# Side-chain edits in a minibinder against a Sphingobacteriaceae response regulator

The binder covered a surface formed by helices and neighboring loops of a response regulator from a Sphingobacteriaceae bacterium, where hydrophobic side chains lay among acidic ones. All structures and binding effects were computed, and none was tested experimentally.

Target sequence: MRKILVIDDDTGVLELVEEILNYEGYQVVPLTFCQDILLTISQYDPALIIMDYFLNGINGGALCQLIKQTDATAHLPVLLYSAYPDIKRDLDHFGCDAFLAKPFDITELTQTVSTLLQMNADFLI

Starting binder, 91 residues: MSRRRRDEDEEVDDEFIDRVLDRAYRILRRYLDRDFIRRQFRQVRRIMNRLGRPVRRIFSGYLSMLADRLFDVSPEERRRVRRELRDLVAE

Predicted complex (target, then binder):
């Protein structure tokens, strides 16, 4: 079962996302904070990373940039979400593979996740 | 004591959902457009129906996403609104 790392300091949103993804058959690793994203990726070996753009004390876009600039992790798809739609204009700076505006539709989330996981599977083959 | 975990996983009925959404609307209309709020409430019902388990935790999570749309209020006021919405679900 492919692991999805979800990072969001809002426990309510984190639990909603986890429940939706668990219903679809995915294994979720939910985190309310992340001190070292590269170490966390090494520890959990996820197939997809989902992050709130505004994490307490840390910018999720900056974490995405670090992931994409690191050879060992650059292949991992990253989904960012945020309540602020203006961030969509700057997605090229972050390098994320997809973006969802909150509040998002359950179908938007599940379809986006399925697409991103298929991209990762194609990379590894 | 497992009271909190049981309360979070407790299923809710349509009467409870209607009551919470009515009260949540009165809070949220001070900040957000009426038609936007009503569209989001229809989406909450679709999520609950699709998952087949309308539990308090899912309901609370969605209301928390709506609180994030309060861009122009102080962080303290946003936390207060989030708390008010959470308390409605915990009733």
């Amino acid at each position: 079962m492919r692991k999805i790392l979800v990072i969001d300091d809002d426990t309510g949103v984190l639990e909603l996302v986890e429940e939706i993804l668990n219903y679809e058959g995915y294994q979720v690793v939910p985190l309310t904070f992340c001190q070292d994203i590269l170490l966390t990726i090494s520890q959990y070996d996820p197939a997809l990373i989902i992050m709130d753009y505004f994490l307490n004390g840390i910018n999720g876009g900056a974490l995405c940039q670090l992931i994409k600039q690191t050879d060992a992790t650059a292949h991992l798809p990253v989904l960012l979400y945020s309540a602020y739609p203006d961030i969509k204009r700057d997605l090229d700076h972050f390098g994320c593979d997809a973006f969802l505006a909150k509040p998002f539709d359950i179908t938007e989330l599940t379809q986006t996740v399925s697409t991103l996981l298929q991209m990762n599977a194609d990379f590894l083959i | 004591m497992s009271r909190r975990r049981r309360d979070e996983d407790e299923e809710v009925d349509d009467e409870f959902i209607d009551r919470v959404l009515d009260r949540a609307y009165r809070i949220l209309r001070r900040y957000l457009d009426r038609d936007f709020i009503r569209r989001q409430f229809r989406q909450v019902r679709r999520i609950m129906n699709r998952l087949g388990r309308p539990v308090r935790r899912i309901f609370s999570g969605y209301l928390s996403m709506l609180a994030d749309r309060l861009f122009d209020v102080s962080p303290e006021e946003r936390r207060r609104v989030r708390r008010e919405l959470r308390d409605l679900v915990a009733e």

Each mutant was made from, and compared with, the best design up to that point, called the incumbent.

## R50N/R69L

In binder helix 2, R50 hydrogen-bonded to target T107 and the Y23 backbone, formed a salt bridge with E24 and packed against I106. Binder R69, in helix 3, rested on target P103. Predicted affinity diminished with the pair. N50 held no steady contact, L69 met target A83, and the binder shifted. Losing the long arginine's polar network may have mattered, but the edits were not separated.

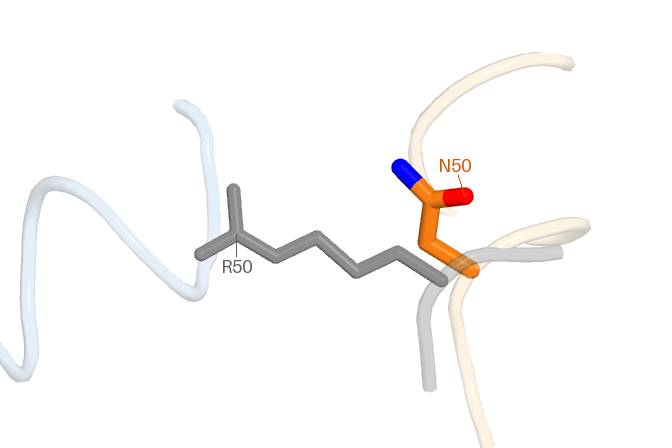
R50N, with the old binder overlaid on the new pose, the old side chain gray and the new one orange; target residues, blue in close-ups, are too distant to be drawn. These views use one predicted model apiece and draw its polar contacts as dashes; the text goes by what most predictions agree on, which may be fewer bonds.

## D7R

Binder loop residue D7 had no steady target contact. When arginine was introduced, modeled binding was essentially unchanged. R7 also stayed unengaged, which probably explained the tolerance, although binder E8 no longer lay near the like-charged target E15.

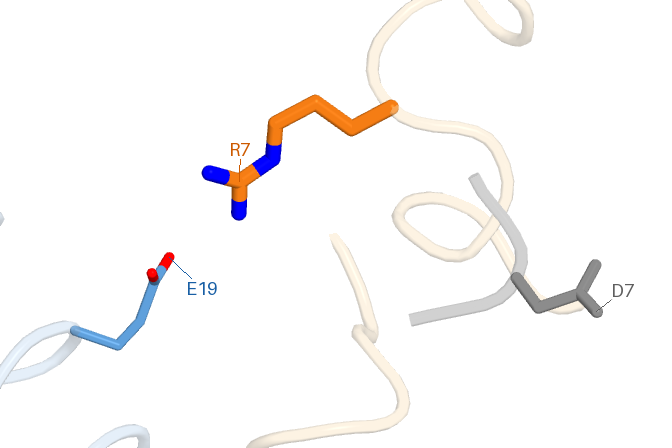
D7R and target E19, with the old binder overlaid on the new pose.

## M65I

M65, in binder helix 3, packed against target V13, L16, K102, P103 and F104. On this prediction, M65I made binding far weaker. The complex could not be modeled with confidence. A shorter, β-branched side chain plausibly could not fit the patch as flexible methionine did.

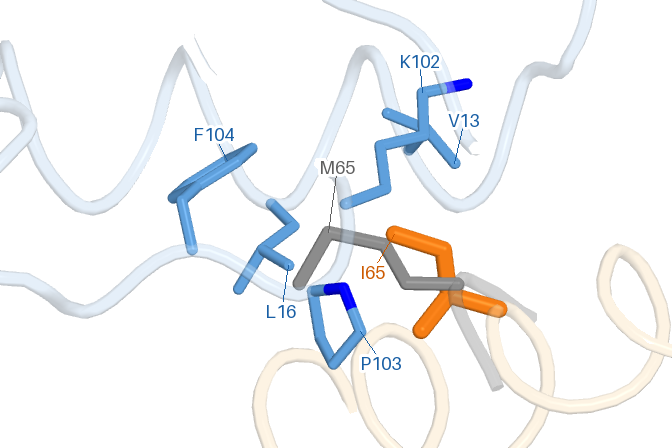
M65I with target V13, L16, K102, P103 and F104.

## I58A/L66V

In binder helix 3, I58 touched target L16 and E19, and L66 touched target P103. Together, the edits yielded a tighter predicted binder, which became the incumbent. A58 retained only L16, V66 stayed on P103, and binder R57 gained target T11. Binder L51 left target Y23, while binder E8 and D68 drew away from target E15 and D10, respectively. Smaller side chains may have allowed a seating with less repulsion, though neither edit could be credited alone.

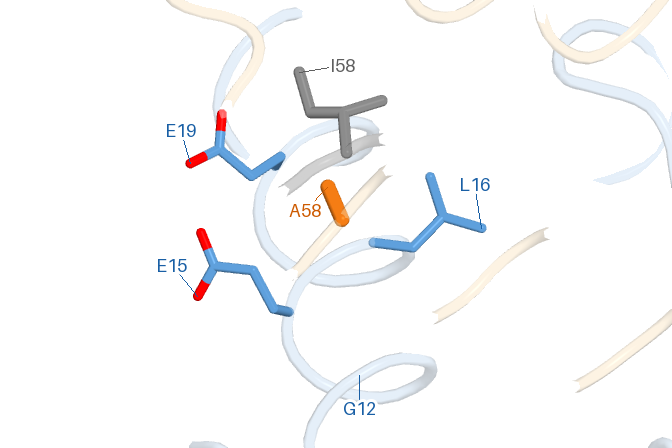
I58A with target G12, E15, L16 and E19.

## F71I

Binder loop residue F71 lay against target A83, Y84 and P85. The computed effect of F71I on target engagement was a reduction. I71 kept A83 and Y84 but lost P85, and a new hydrogen bond from binder R78 to target Y84 evidently did not compensate. The broad aromatic ring probably covered this patch better.

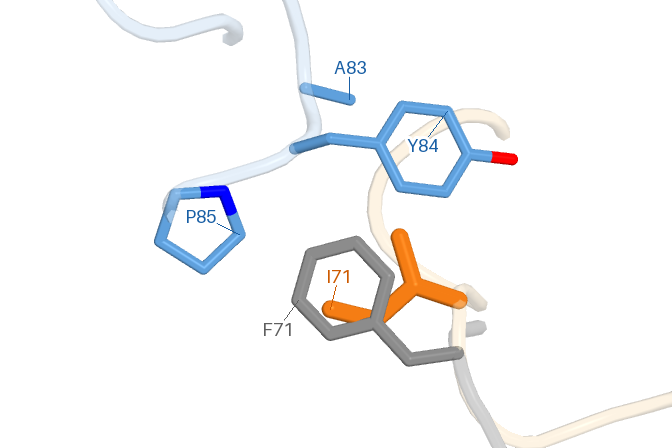
F71I with target A83, Y84 and P85.

## R82Q

R82, in binder helix 4, formed a salt bridge with target D10. R82Q was predicted to be unfavorable. Neutral Q82 found no steady partner, binder R57 lost target T11, and binder D68 again approached target D10. The acidic site apparently benefited from an opposing positive charge.

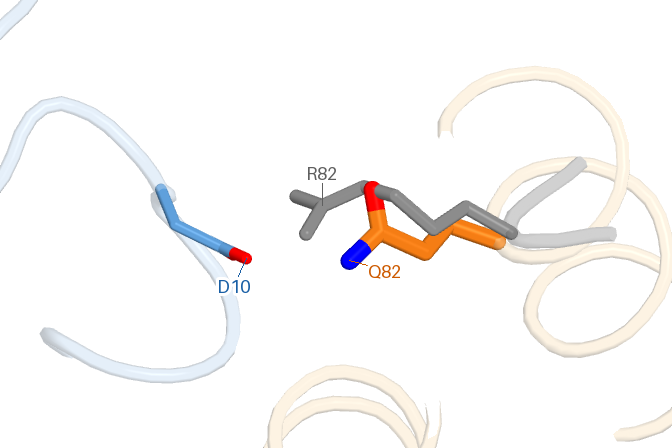
R82Q with target D10.

## F71M

The incumbent's F71, which spanned target A83, Y84 and P85, was replaced by methionine. Predicted affinity fell. Like isoleucine, M71 reached A83 and Y84 but missed P85, suggesting that hydrophobicity and flexibility could not substitute for the ring's shape.

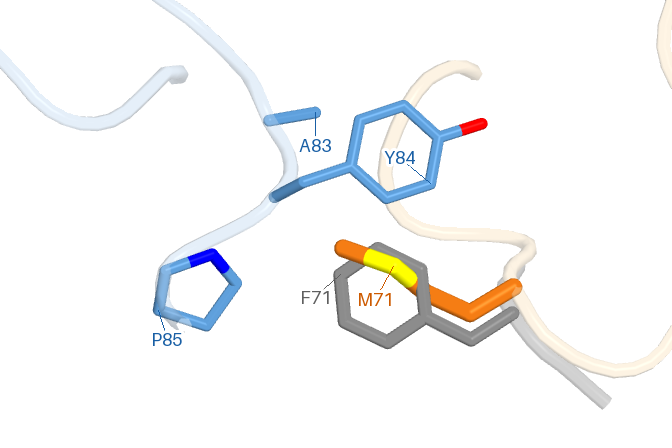
F71M with target A83, Y84 and P85.

## Q43E

Q43, in binder helix 2, packed against target D105. With glutamate introduced, the modeled verdict was a large improvement, and the mutant became the incumbent. E43 packed against target I106 instead. Binder F36 and Q40 moved from target P103 to D105, Q40 gained a hydrogen bond to the I106 backbone, and binder R50 lost its salt bridge with target E24. The new charge may have steered this side chain away from acidic D105, favoring a better seating of the helix.

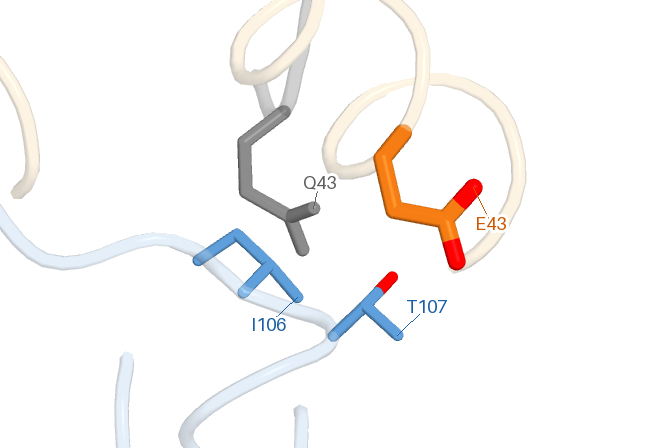
Q43E with target I106 and T107, the old binder overlaid on the new pose.

## E43Y/R50L

In binder helix 2, E43 rested on target I106, and R50 now rested on target Y23. The double edit was expected to make binding far weaker. Y43 nevertheless touched target I20, Y23, I106 and T110 and hydrogen-bonded to E24, L50 kept Y23, and binder R39 formed a salt bridge with target D105. However, binder V44 lost target L16 and I106, and binder M48 lost target E19. The bulky tyrosine may have propped the helix away, but R50L could also have contributed.

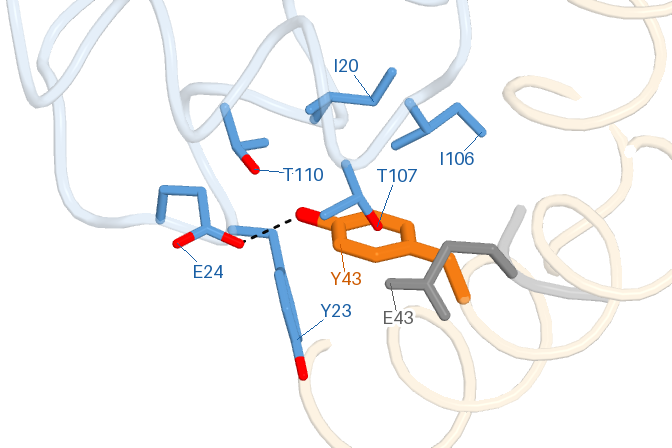
E43Y with target I20, Y23, E24, I106, T107 and T110.

## F16D

F16, in binder helix 1, made no steady contact with the target. F16D yielded a binder about equivalent to the incumbent in the model, and was not carried forward. D16 likewise had no partner, so distance from the interface probably muted this drastic chemical change.

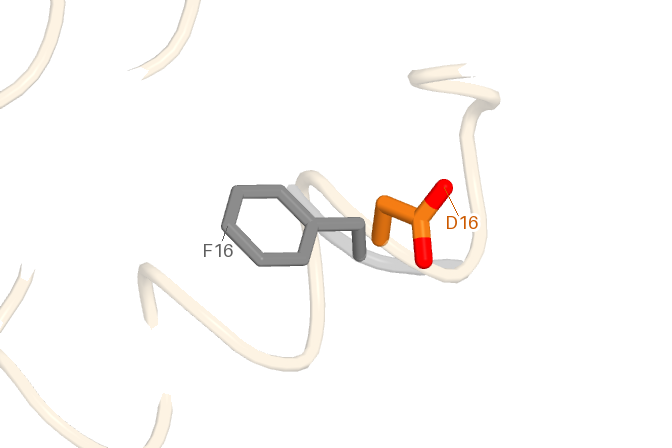
F16D, with no target residue near enough to be drawn.

## R82K

Binder R82 still formed its salt bridge with target D10. Lysine improved computed target engagement, and this mutant became the incumbent. K82 preserved the bridge, while binder F36 regained target P103 and binder M65 lost target V13. Keeping the charge was consistent with the glutamine result, but the contacts did not explain lysine's advantage over arginine.

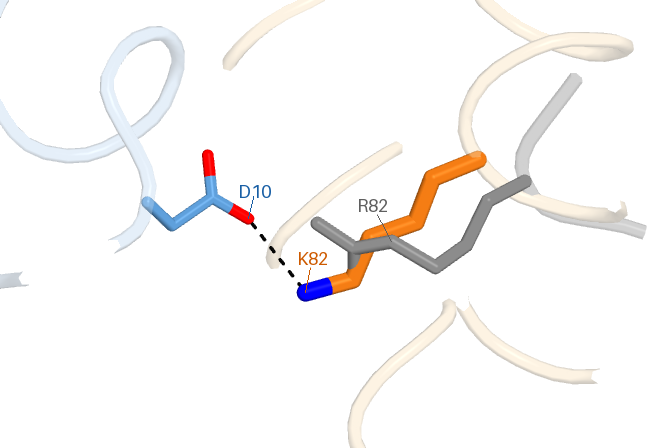
R82K with target D10.

## M65G

Binder M65 now packed against target K102, P103 and F104. M65G was predicted to be strongly unfavorable. As with isoleucine, no reliable binding arrangement emerged. Glycine removed the side chain and could also have destabilized helix 3; both substitutions suggested a need for methionine's reach.

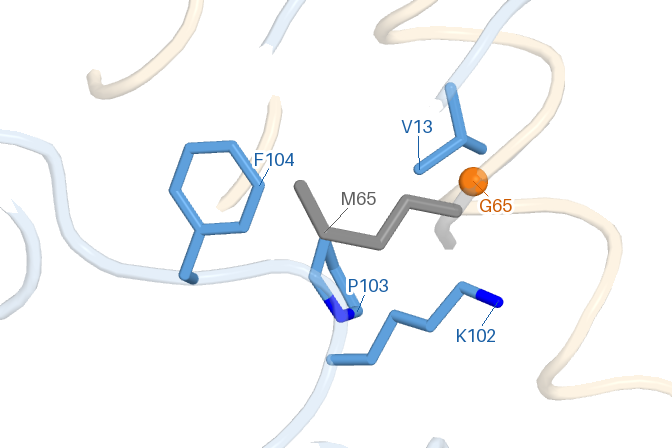
M65G with target V13, K102, P103 and F104.

## E43D

Binder E43, which packed against target I106, was shortened by one methylene group. Predicted affinity dropped sharply. D43 had no steady contact, the binder shifted, and its F36 and Q40 lost target D105. Binder I47 gained target I106 and binder R57 formed a salt bridge with target E19, but binder E8 again neared target E15. Negative charge alone thus seemed insufficient without glutamate's length.

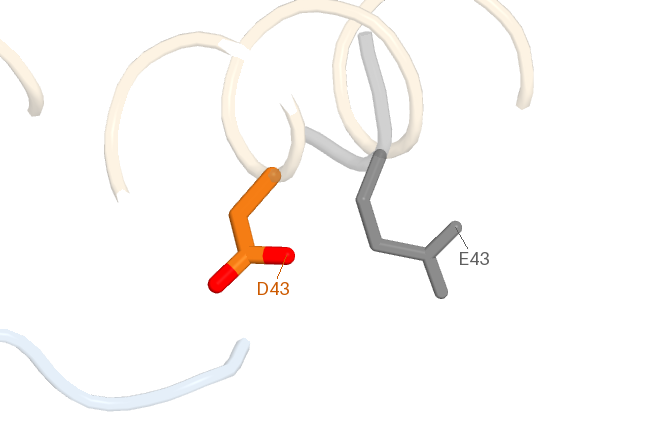
E43D, with the old binder overlaid on the new pose and no target residue near enough to be drawn.

## K82Y

Binder K82 was paired with target D10 in a salt bridge. When tyrosine was introduced, the model indicated impaired binding. Y82 made no steady contact. Both neutral residues tried here lost the bridge, supporting a preference for a cation.

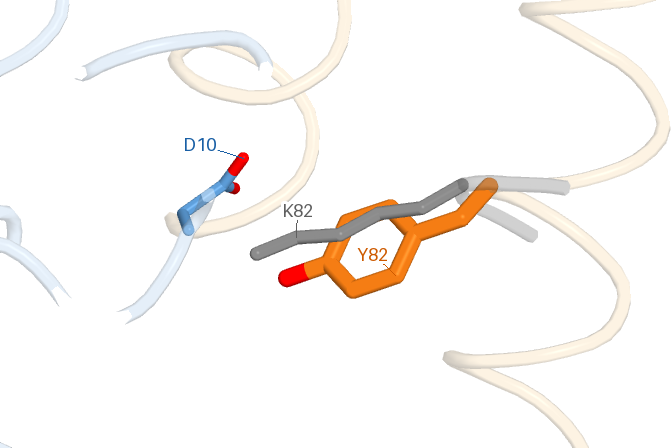
K82Y with target D10.

## D68L

D68, in binder helix 3, packed against target K102 and formed a salt bridge with it, but also lay near the like-charged target D10 and D52. On this prediction, D68L made binding weaker. L68 touched only target A83, and binder M65 regained target V13. The bridge to K102 was apparently worth more than relief from the neighboring acids.

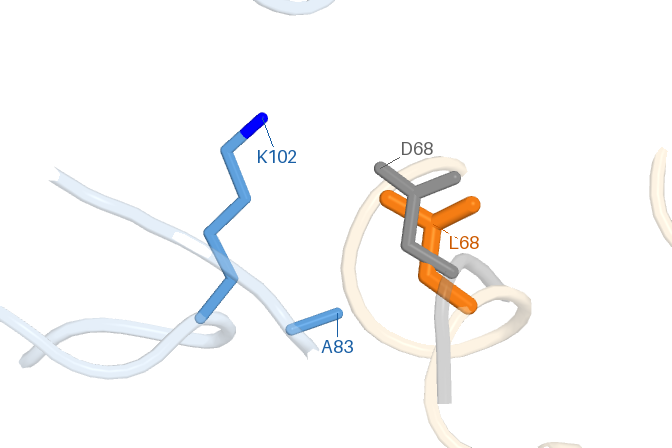
D68L with target A83 and K102.

## V44I

V44, in binder helix 2, packed against target L16 and I106. V44I yielded a binder whose predicted affinity roughly matched the incumbent's, so valine was kept. I44 touched the same residues, suggesting that the site accepted extra bulk without rewarding it.

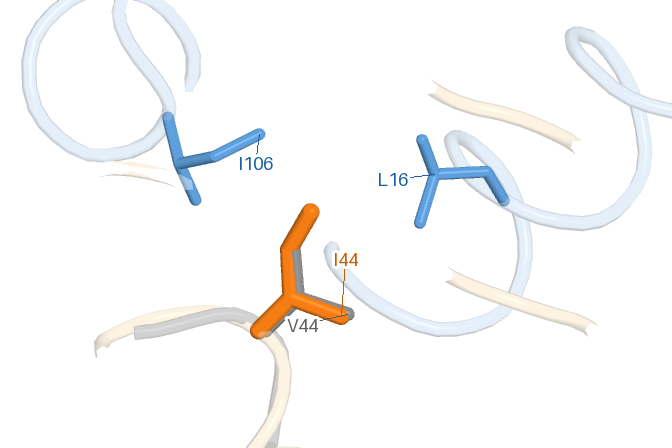
V44I with target L16 and I106.

## The final design and the target's preferences

The best design carried Q43E/I58A/L66V/R82K. It was predicted to bind far better than the starting binder, with a confidently modeled interface.

Final sequence: MSRRRRDEDEEVDDEFIDRVLDRAYRILRRYLDRDFIRRQFREVRRIMNRLGRPVRRAFSGYLSMVADRLFDVSPEERRRVKRELRDLVAE

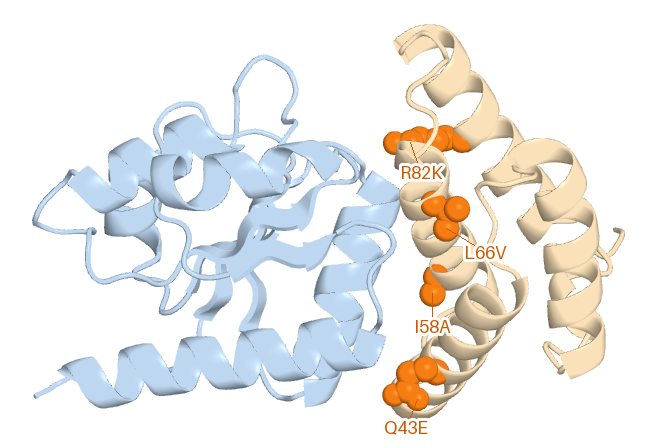
The whole final complex, with the target pale blue, the binder pale orange and side chains differing from the start shown as orange spheres.

The predictions favored nonpolar packing on target L16, P103, F104 and I106. Binder position 65 was best served by methionine, and position 44 accepted valine or isoleucine. The smaller A58 and V66 were favored as a pair. Binder Y62, never edited, also packed here and hydrogen-bonded to the target F104 backbone.

Around this center, the models preferred glutamate at binder position 43 against target I106, with binder F36 and Q40 on target D105. They also favored phenylalanine at binder position 71 across target A83, Y84 and P85, aspartate at 68 opposite target K102, and a cation at 82 opposite target D10, with lysine ahead of arginine.

The predictions argued against shortening binder side chains 43 or 65, replacing the ring at 71, or removing either charge at 68 and 82. Extra contacts at one position were no guarantee of better predicted binding when neighbors lost theirs, and edits at the unengaged binder positions 7 and 16 offered no apparent gain.